A tryptophan on one of the target's helices stood out in this site, since every helix of the starting binder reached it. The target was a bacterial DUF882 domain-containing protein, and the binder was a 64-residue minibinder.

Target sequence: MFTSRDPLVASADRFWSVPRWVWLKRPATGEEVKIEYWRDGVLDAQAYRRLCWFMRDVRFERLLLDKSSAVHRAHARGQIKAEDMVCTTRMDPVLIDILYAYSAWLAIHGVKQPLLFTSGFRHLFTNARTEGAAQNSWHPKGGAGDIVIPGVPVVRSAEFGRWIAGGGVGLYVNKGFVHLDRGNVRSWRG

Starting binder: MPELMTFEEMKKFAKENAEILKITLEVYLDAVEKGDTVKIVNAFIALLHLIFEQKKKLEEEERQ

Computed backbone of the complex, before any changes:
């Protein structure tokens, strides 16, 4: 049965019909994922878990595996709770949607390559030891990601992020990456 | 690397093509006005998808 639809109702139906996917590669580990994580209004739980692992704090993971590391000493001193001795967190699904927007932007131009994903979740321990971390406070909340798009000037990548208007956009010209987060809509140059 | 669409080009494309593209752009702009960031992101990704589909359709029509 077809119901009479105004333009806004037809647009809403199209939102729910659009599958969402990301294609990401971590240069530091060589890990790569190309995965559909959302379809017909439903977040795919397995894909979401896979992406949360992909976006983990790889530095904190290495420190956890090394029983002699500063992380284990900090835990022994009561500076890190047992439940916080983990390298993963629940990533903000809307942040993943922002990454989908970047993946789709490339795809509409026939550009077949992953986004280079350089940082996602940062444990508070790791974040405190990261240069410029005060500006990136959303990484410990699972609400930030840093990307590089080979062949796209970093200024253009940041510009696109600002048009999404999904949160904060940090332009790091000298380091060659863009920071994206789910904080207040704002932009800066790092 | 091909020249990637700017937002001005996306708006122009949406206004010059199928009615659903224009409507989706209007949903996005309304969300921006209201500061609803979840809706902003959802409307923006819908707009991108619709642009992609329309470009495919136009390319197919040119080959025929």

All structures and binding effects described here were predicted, and none was measured.

That tryptophan, target W163, met binder T6, F7, Y28 and F44. The binder's third helix ran along a largely nonpolar target surface that included A101, I108 and F160, while its N-terminal loop lay against target W105 and H109.

## Variant 1: position 40

The change was I to T at position 40, in the binder's third helix, where isoleucine rested on target A165. The predicted effect was positive, and this variant became the current lead. Threonine kept that contact, and binder F44 gained target A101. A smaller, partly polar side chain may have fitted better beside the target loop.

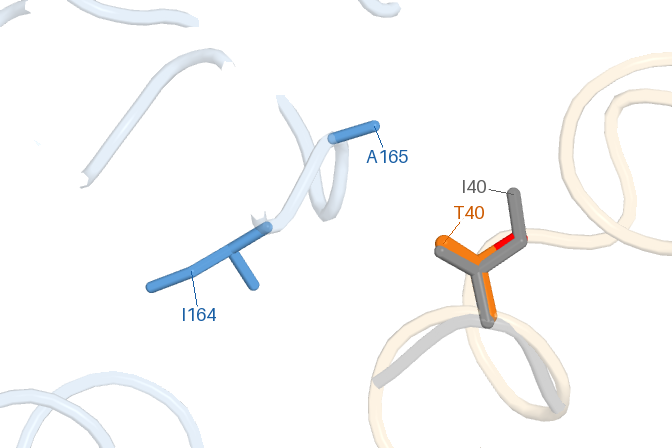
I to T at position 40, with the old side chain gray, the new one orange, and target I164 and A165 blue. Throughout, dashed lines are the polar contacts of just the one model drawn; a bond that most other predictions lack is treated as absent in the text.

## Variant 2: positions 10 and 32

M to K at position 10 came with V to A at position 32. The old residues only grazed target W163 and A165, respectively. The variant scored below the current lead and was dropped. Neither replacement held a steady contact, and the binder shifted, its M1 and P2 losing contacts with target loops. Neither change could be singled out.

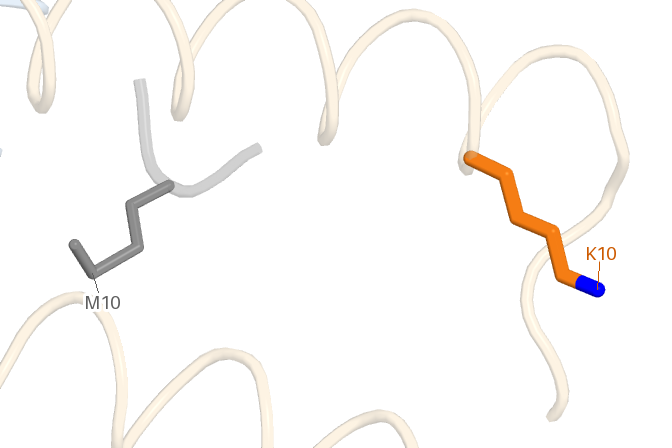
M to K at position 10, with the old binder overlaid on the new pose.

## Variant 3: positions 2 and 7

P to N at position 2 altered a loop residue lying on target V111, and F to V at position 7 replaced a first-helix ring on target W163. The pair made a far poorer predicted binder and was discarded. Asparagine merely brushed target H109, while valine met target E159 and W163. Losing proline's rigidity may have loosened the loop, though that change was never isolated.

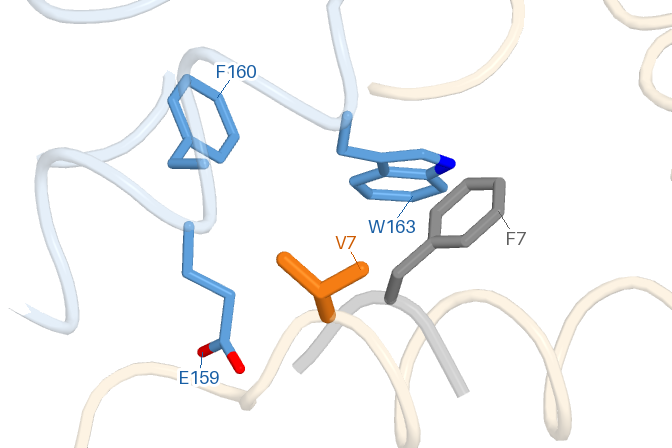
F to V at position 7, beside target E159, F160 and W163.

## Variant 4: positions 7 and 44

F to V at position 7 returned, now with F to L at position 44. Both rings had touched target W163, and binder F44 also reached target A101, F160 and I164. The variant scored about level with the current lead, which stayed. Both replacements still met W163, and binder K11 and Y28 packed against it too, perhaps compensating for the lost rings.

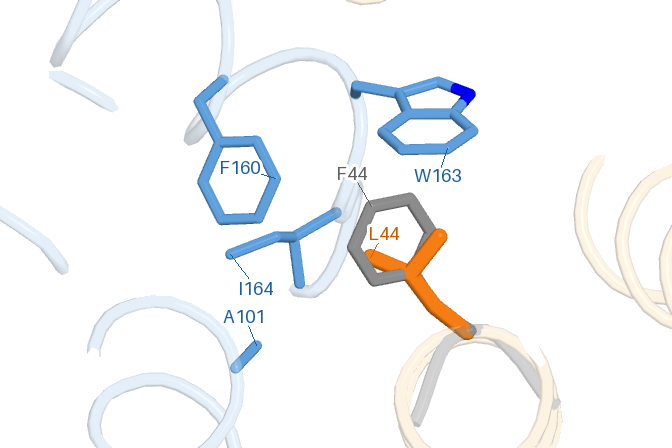
F to L at position 44, among target A101, F160, W163 and I164.

## Variant 5: position 40

T to M at position 40 replaced the threonine on target A165. By the model, the result was much less likely to bind, so threonine remained. Methionine also touched A165, but binder T37 lost its hydrogen bond to target R182. The longer side chain may have disturbed a corner better suited to a compact one.

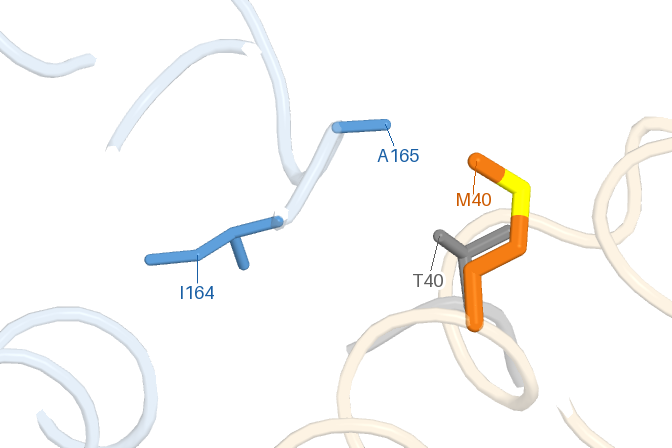
T to M at position 40, next to target I164 and A165.

## Variant 6: positions 37 and 45

T to I at position 37 was paired with I to Y at position 45, both in the third helix. The threonine had touched target G166 and hydrogen-bonded to R182; the isoleucine had lain on target R20, D97 and Y100. The predicted effect was strongly negative, and neither change was kept. Binder I37 retained only G166, while Y45 met target D97, Y100 and A101. The lost hydrogen bond, the ring's bulk or both could have been responsible.

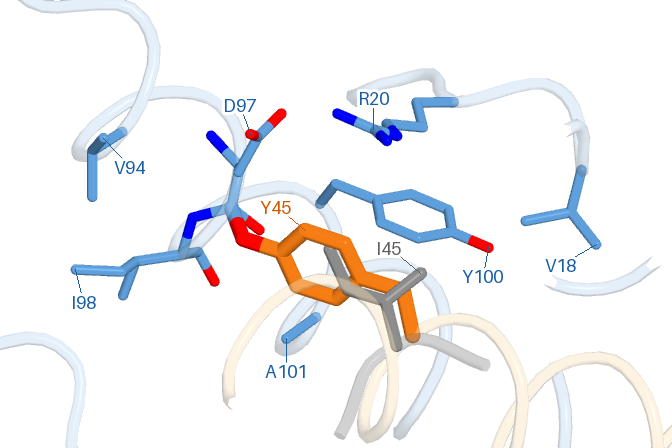
I to Y at position 45, with target residues including R20, D97, Y100 and A101.

## Variant 7: position 10

M to Y at position 10 put a ring in the first helix where methionine had skimmed target W163. This variant was inferior by the score and was set aside. Tyrosine hydrogen-bonded to target W105, but binder M5 stopped packing against target H109. That disturbance of the loop may have outweighed the new bond.

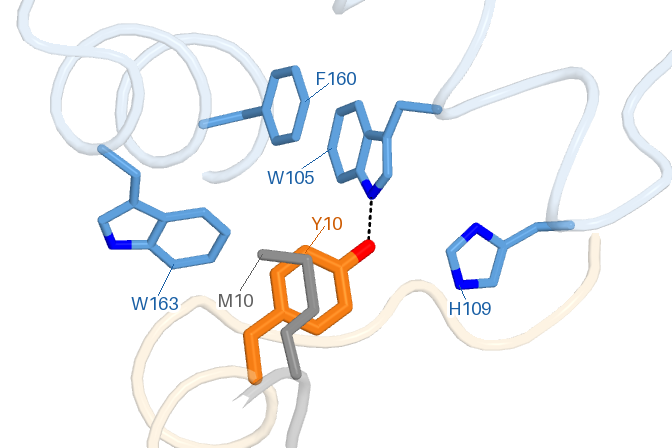
M to Y at position 10, near target W105, H109, F160 and W163.

## Variant 8: positions 10 and 49

M to I at position 10 accompanied H to Q at position 49. Methionine had lightly touched target W163, and the third-helix histidine had rested on target V18. The variant scored above the current lead and replaced it. Isoleucine had no lasting target contact, whereas glutamine kept V18 and added packing and a hydrogen bond to target Y100. Its flexible amide offered a plausible explanation, but the credit could not be divided between the changes.

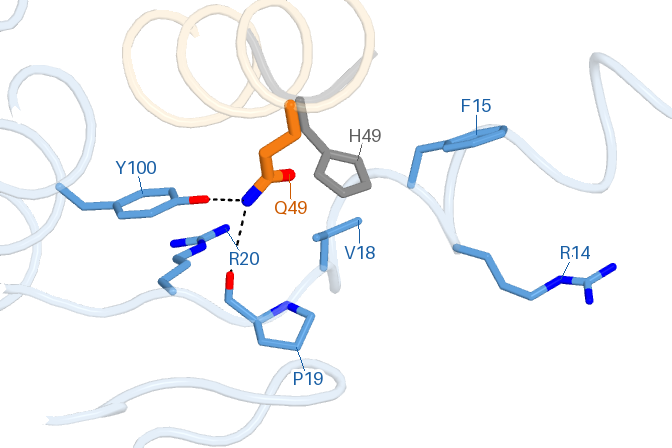
H to Q at position 49, with target residues including V18, R20 and Y100.

## Variant 9: positions 4 and 20

The changes were L to I at position 4 and I to Y at position 20. The loop leucine had nestled among target W105, L106, H109 and V152, its backbone bonded to R156; the second-helix isoleucine had touched target F15. The variant scored far below the current lead and was dropped. Binder I4 kept only W105 and H109, and Y20 found no stable partner. Poorer shape matching at either position may have mattered.

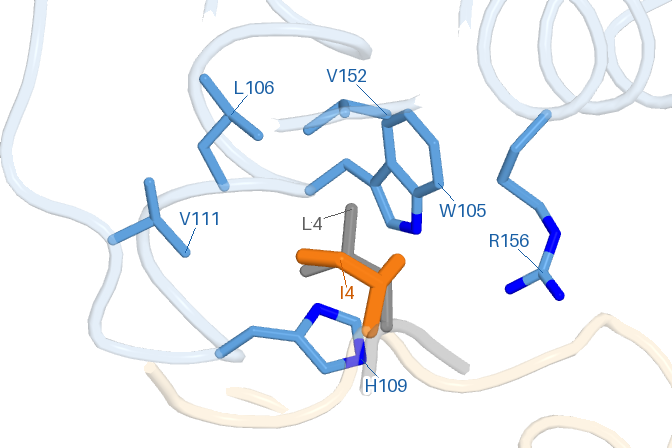
L to I at position 4, with target residues including W105, L106, H109 and V152.

## Variant 10: position 44

F to V at position 44 shrank the side chain lying on target F160, W163 and I164. The predicted effect was roughly neutral, and the current lead stood. Valine held W163 and I164 while binder L48 picked up F160, which suggested that a neighbor could cover for the missing ring.

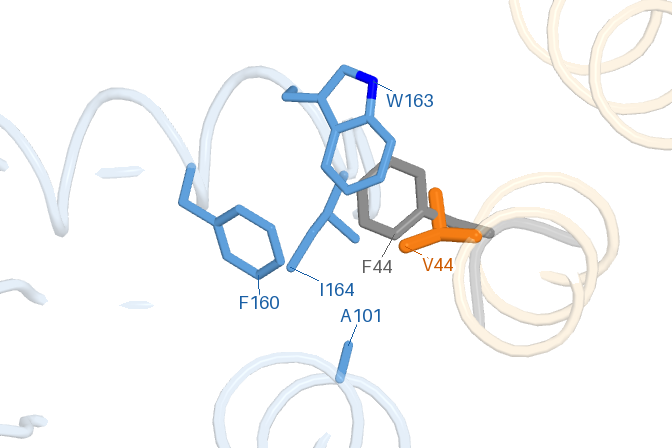
F to V at position 44, beside target A101, F160, W163 and I164.

## Variant 11: positions 20 and 48

I to V at position 20 joined L to F at position 48. Isoleucine had contacted target F15, and leucine had sat on target A101, A104 and I108. A much poorer predicted binder resulted, and it was not kept. Valine met target S11 instead, and phenylalanine lay against target W105, I108 and F160. The ring may have been too large for the spot over the alanines, though losing F15 could also have contributed.

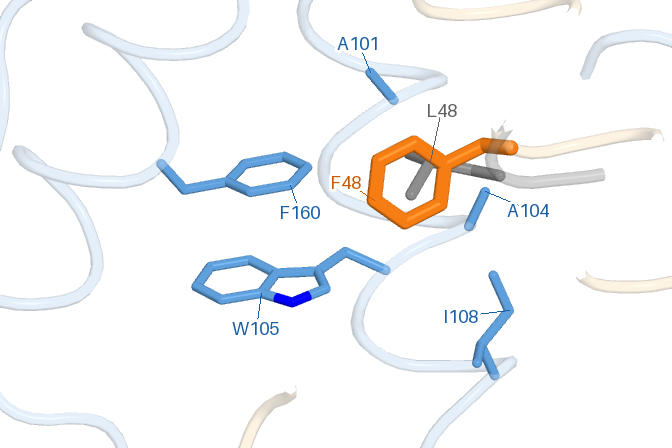
L to F at position 48, among target A101, A104, W105, I108 and F160.

## Variant 12: position 5

M to L at position 5 altered a loop residue that leaned on target H109 and hydrogen-bonded through its backbone to target W105 and H109. The variant was far inferior by the score, so methionine stayed. Leucine made the same contacts, which left the drop unexplained locally, although binder I20 and I51 lost target F15 and I108, respectively.

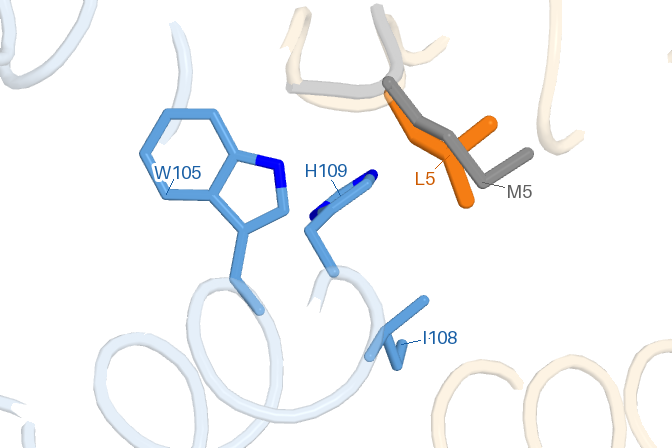
M to L at position 5, beside target W105, I108 and H109.

## Variant 13: position 3

E to V at position 3 removed a charge from the binder's loop, where glutamate had only glanced against target H109. The model rated this variant less likely to bind, and it was discarded. Valine touched H109 just as faintly, so the contacts offered no clear reason.

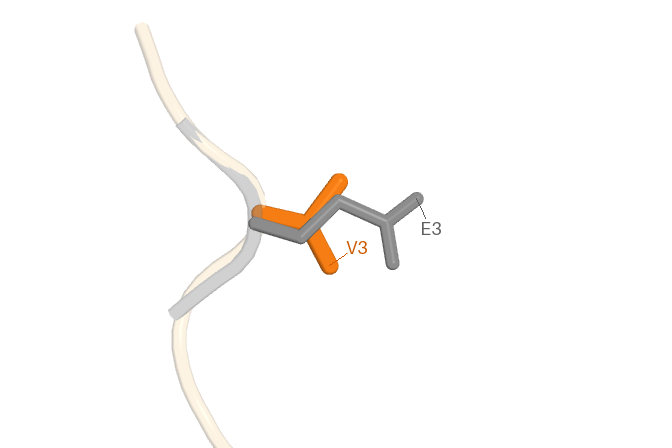
E to V at position 3, with no target residue near enough to draw.

## Variant 14: positions 43 and 45

A to L at position 43 came with I to K at position 45. Alanine had sat against target W16, and isoleucine against target R20, D97, Y100 and A101. The predicted effect was sharply negative, leaving the current lead in place. The binder could not be placed reliably, so its new contacts were unknown. Crowding at W16 or burial of lysine's charge were possible causes.

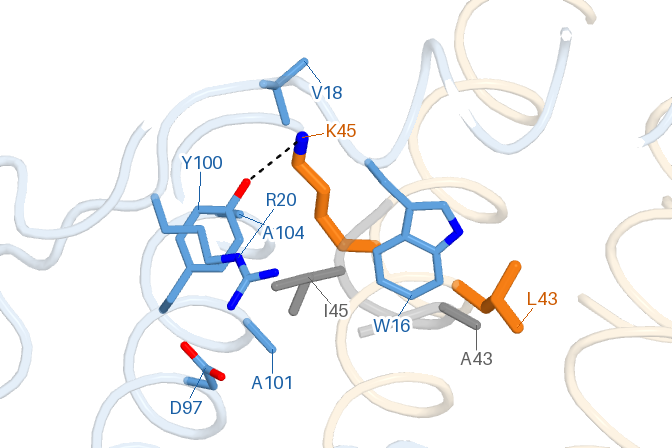
I to K at position 45 and A to L at position 43, with target residues including W16, R20, D97 and Y100.

## Variant 15: positions 4 and 20

L to P at position 4 and I to Q at position 20 replaced the leucine among target W105, L106, H109 and V152 and the isoleucine on target F15. Far less likely to bind by the model, the variant was dropped. Proline touched target W105 and R156, glutamine scarcely reached target S11, and the backbone hydrogen bonds at binder positions 4 and 5 vanished. Proline, which is rigid and lacks an amide hydrogen, may have distorted the loop, though its effect was not isolated.

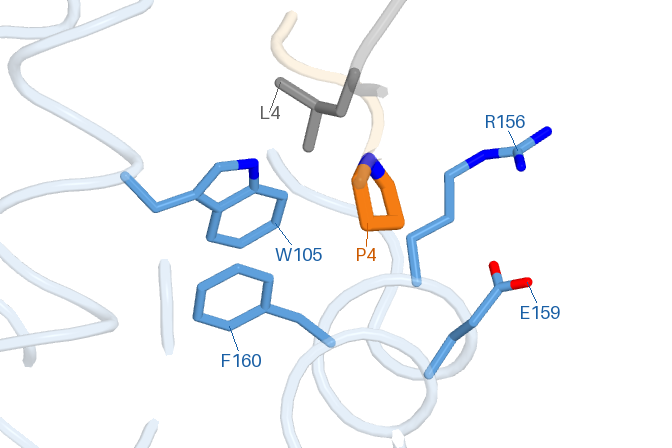
L to P at position 4 near target W105, R156, E159 and F160, with the old binder overlaid on the new pose.

## Variant 16: positions 28 and 55

Y to D at position 28 was combined with K to A at position 55. Tyrosine had hydrogen-bonded to the backbone of target W163, and lysine had lain along target I108. The variant scored far below the current lead and was not adopted. No dependable binding arrangement emerged. Aspartate probably could not replace tyrosine's long hydrogen-bonding reach, and alanine offered less surface for packing.

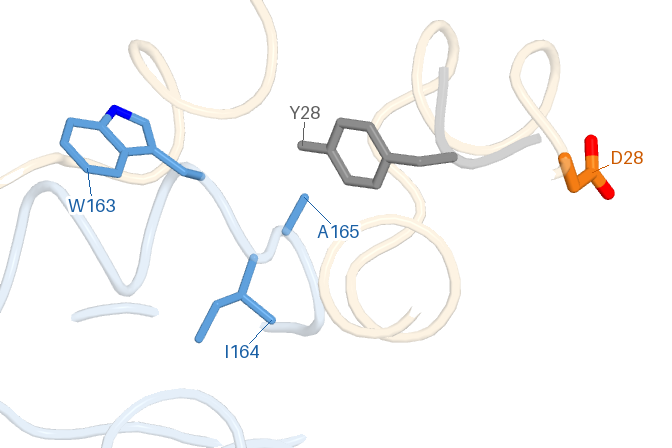
Y to D at position 28 near target W163, I164 and A165, with the variant overlaid on the earlier design's pose.

## The overall best and the target's preferences

Variant 8 was the best design, carrying M to I at position 10, I to T at position 40 and H to Q at position 49. It was a far better predicted binder than the start, with a confidently modelled interface.

Final binder: MPELMTFEEIKKFAKENAEILKITLEVYLDAVEKGDTVKTVNAFIALLQLIFEQKKKLEEEERQ

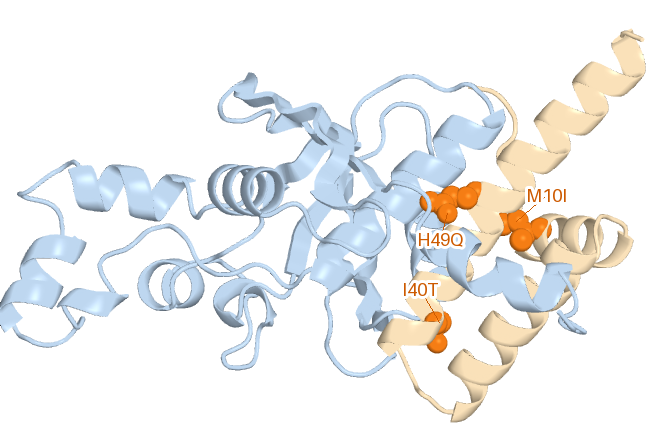
The whole final complex, with the target pale blue, the binder pale orange and the side chains that differ from the start as orange spheres.

The predictions favored a nonpolar face on the binder's third helix, with medium aliphatic residues at 41, 45 and 48 and a small one at 43. Position 44 tolerated smaller nonpolar side chains. Polar residues suited the flanks: compact threonine at 40, threonine at 37 bonding to target R182, and glutamine at 49 bonding to target Y100. Elsewhere, the favored binder kept P2, L4 and M5 in the loop around target W105 and H109, I20 on target F15, and Y28 bonded to the backbone of target W163.

The predictions disfavored valine at binder position 3, leucine at 5, tyrosine at 10 and methionine at 40, each tried alone. Paired changes argued less directly against reshaping positions 2, 4 or 20, enlarging 43, placing rings at 45 or 48, and introducing charge at 28 or 45.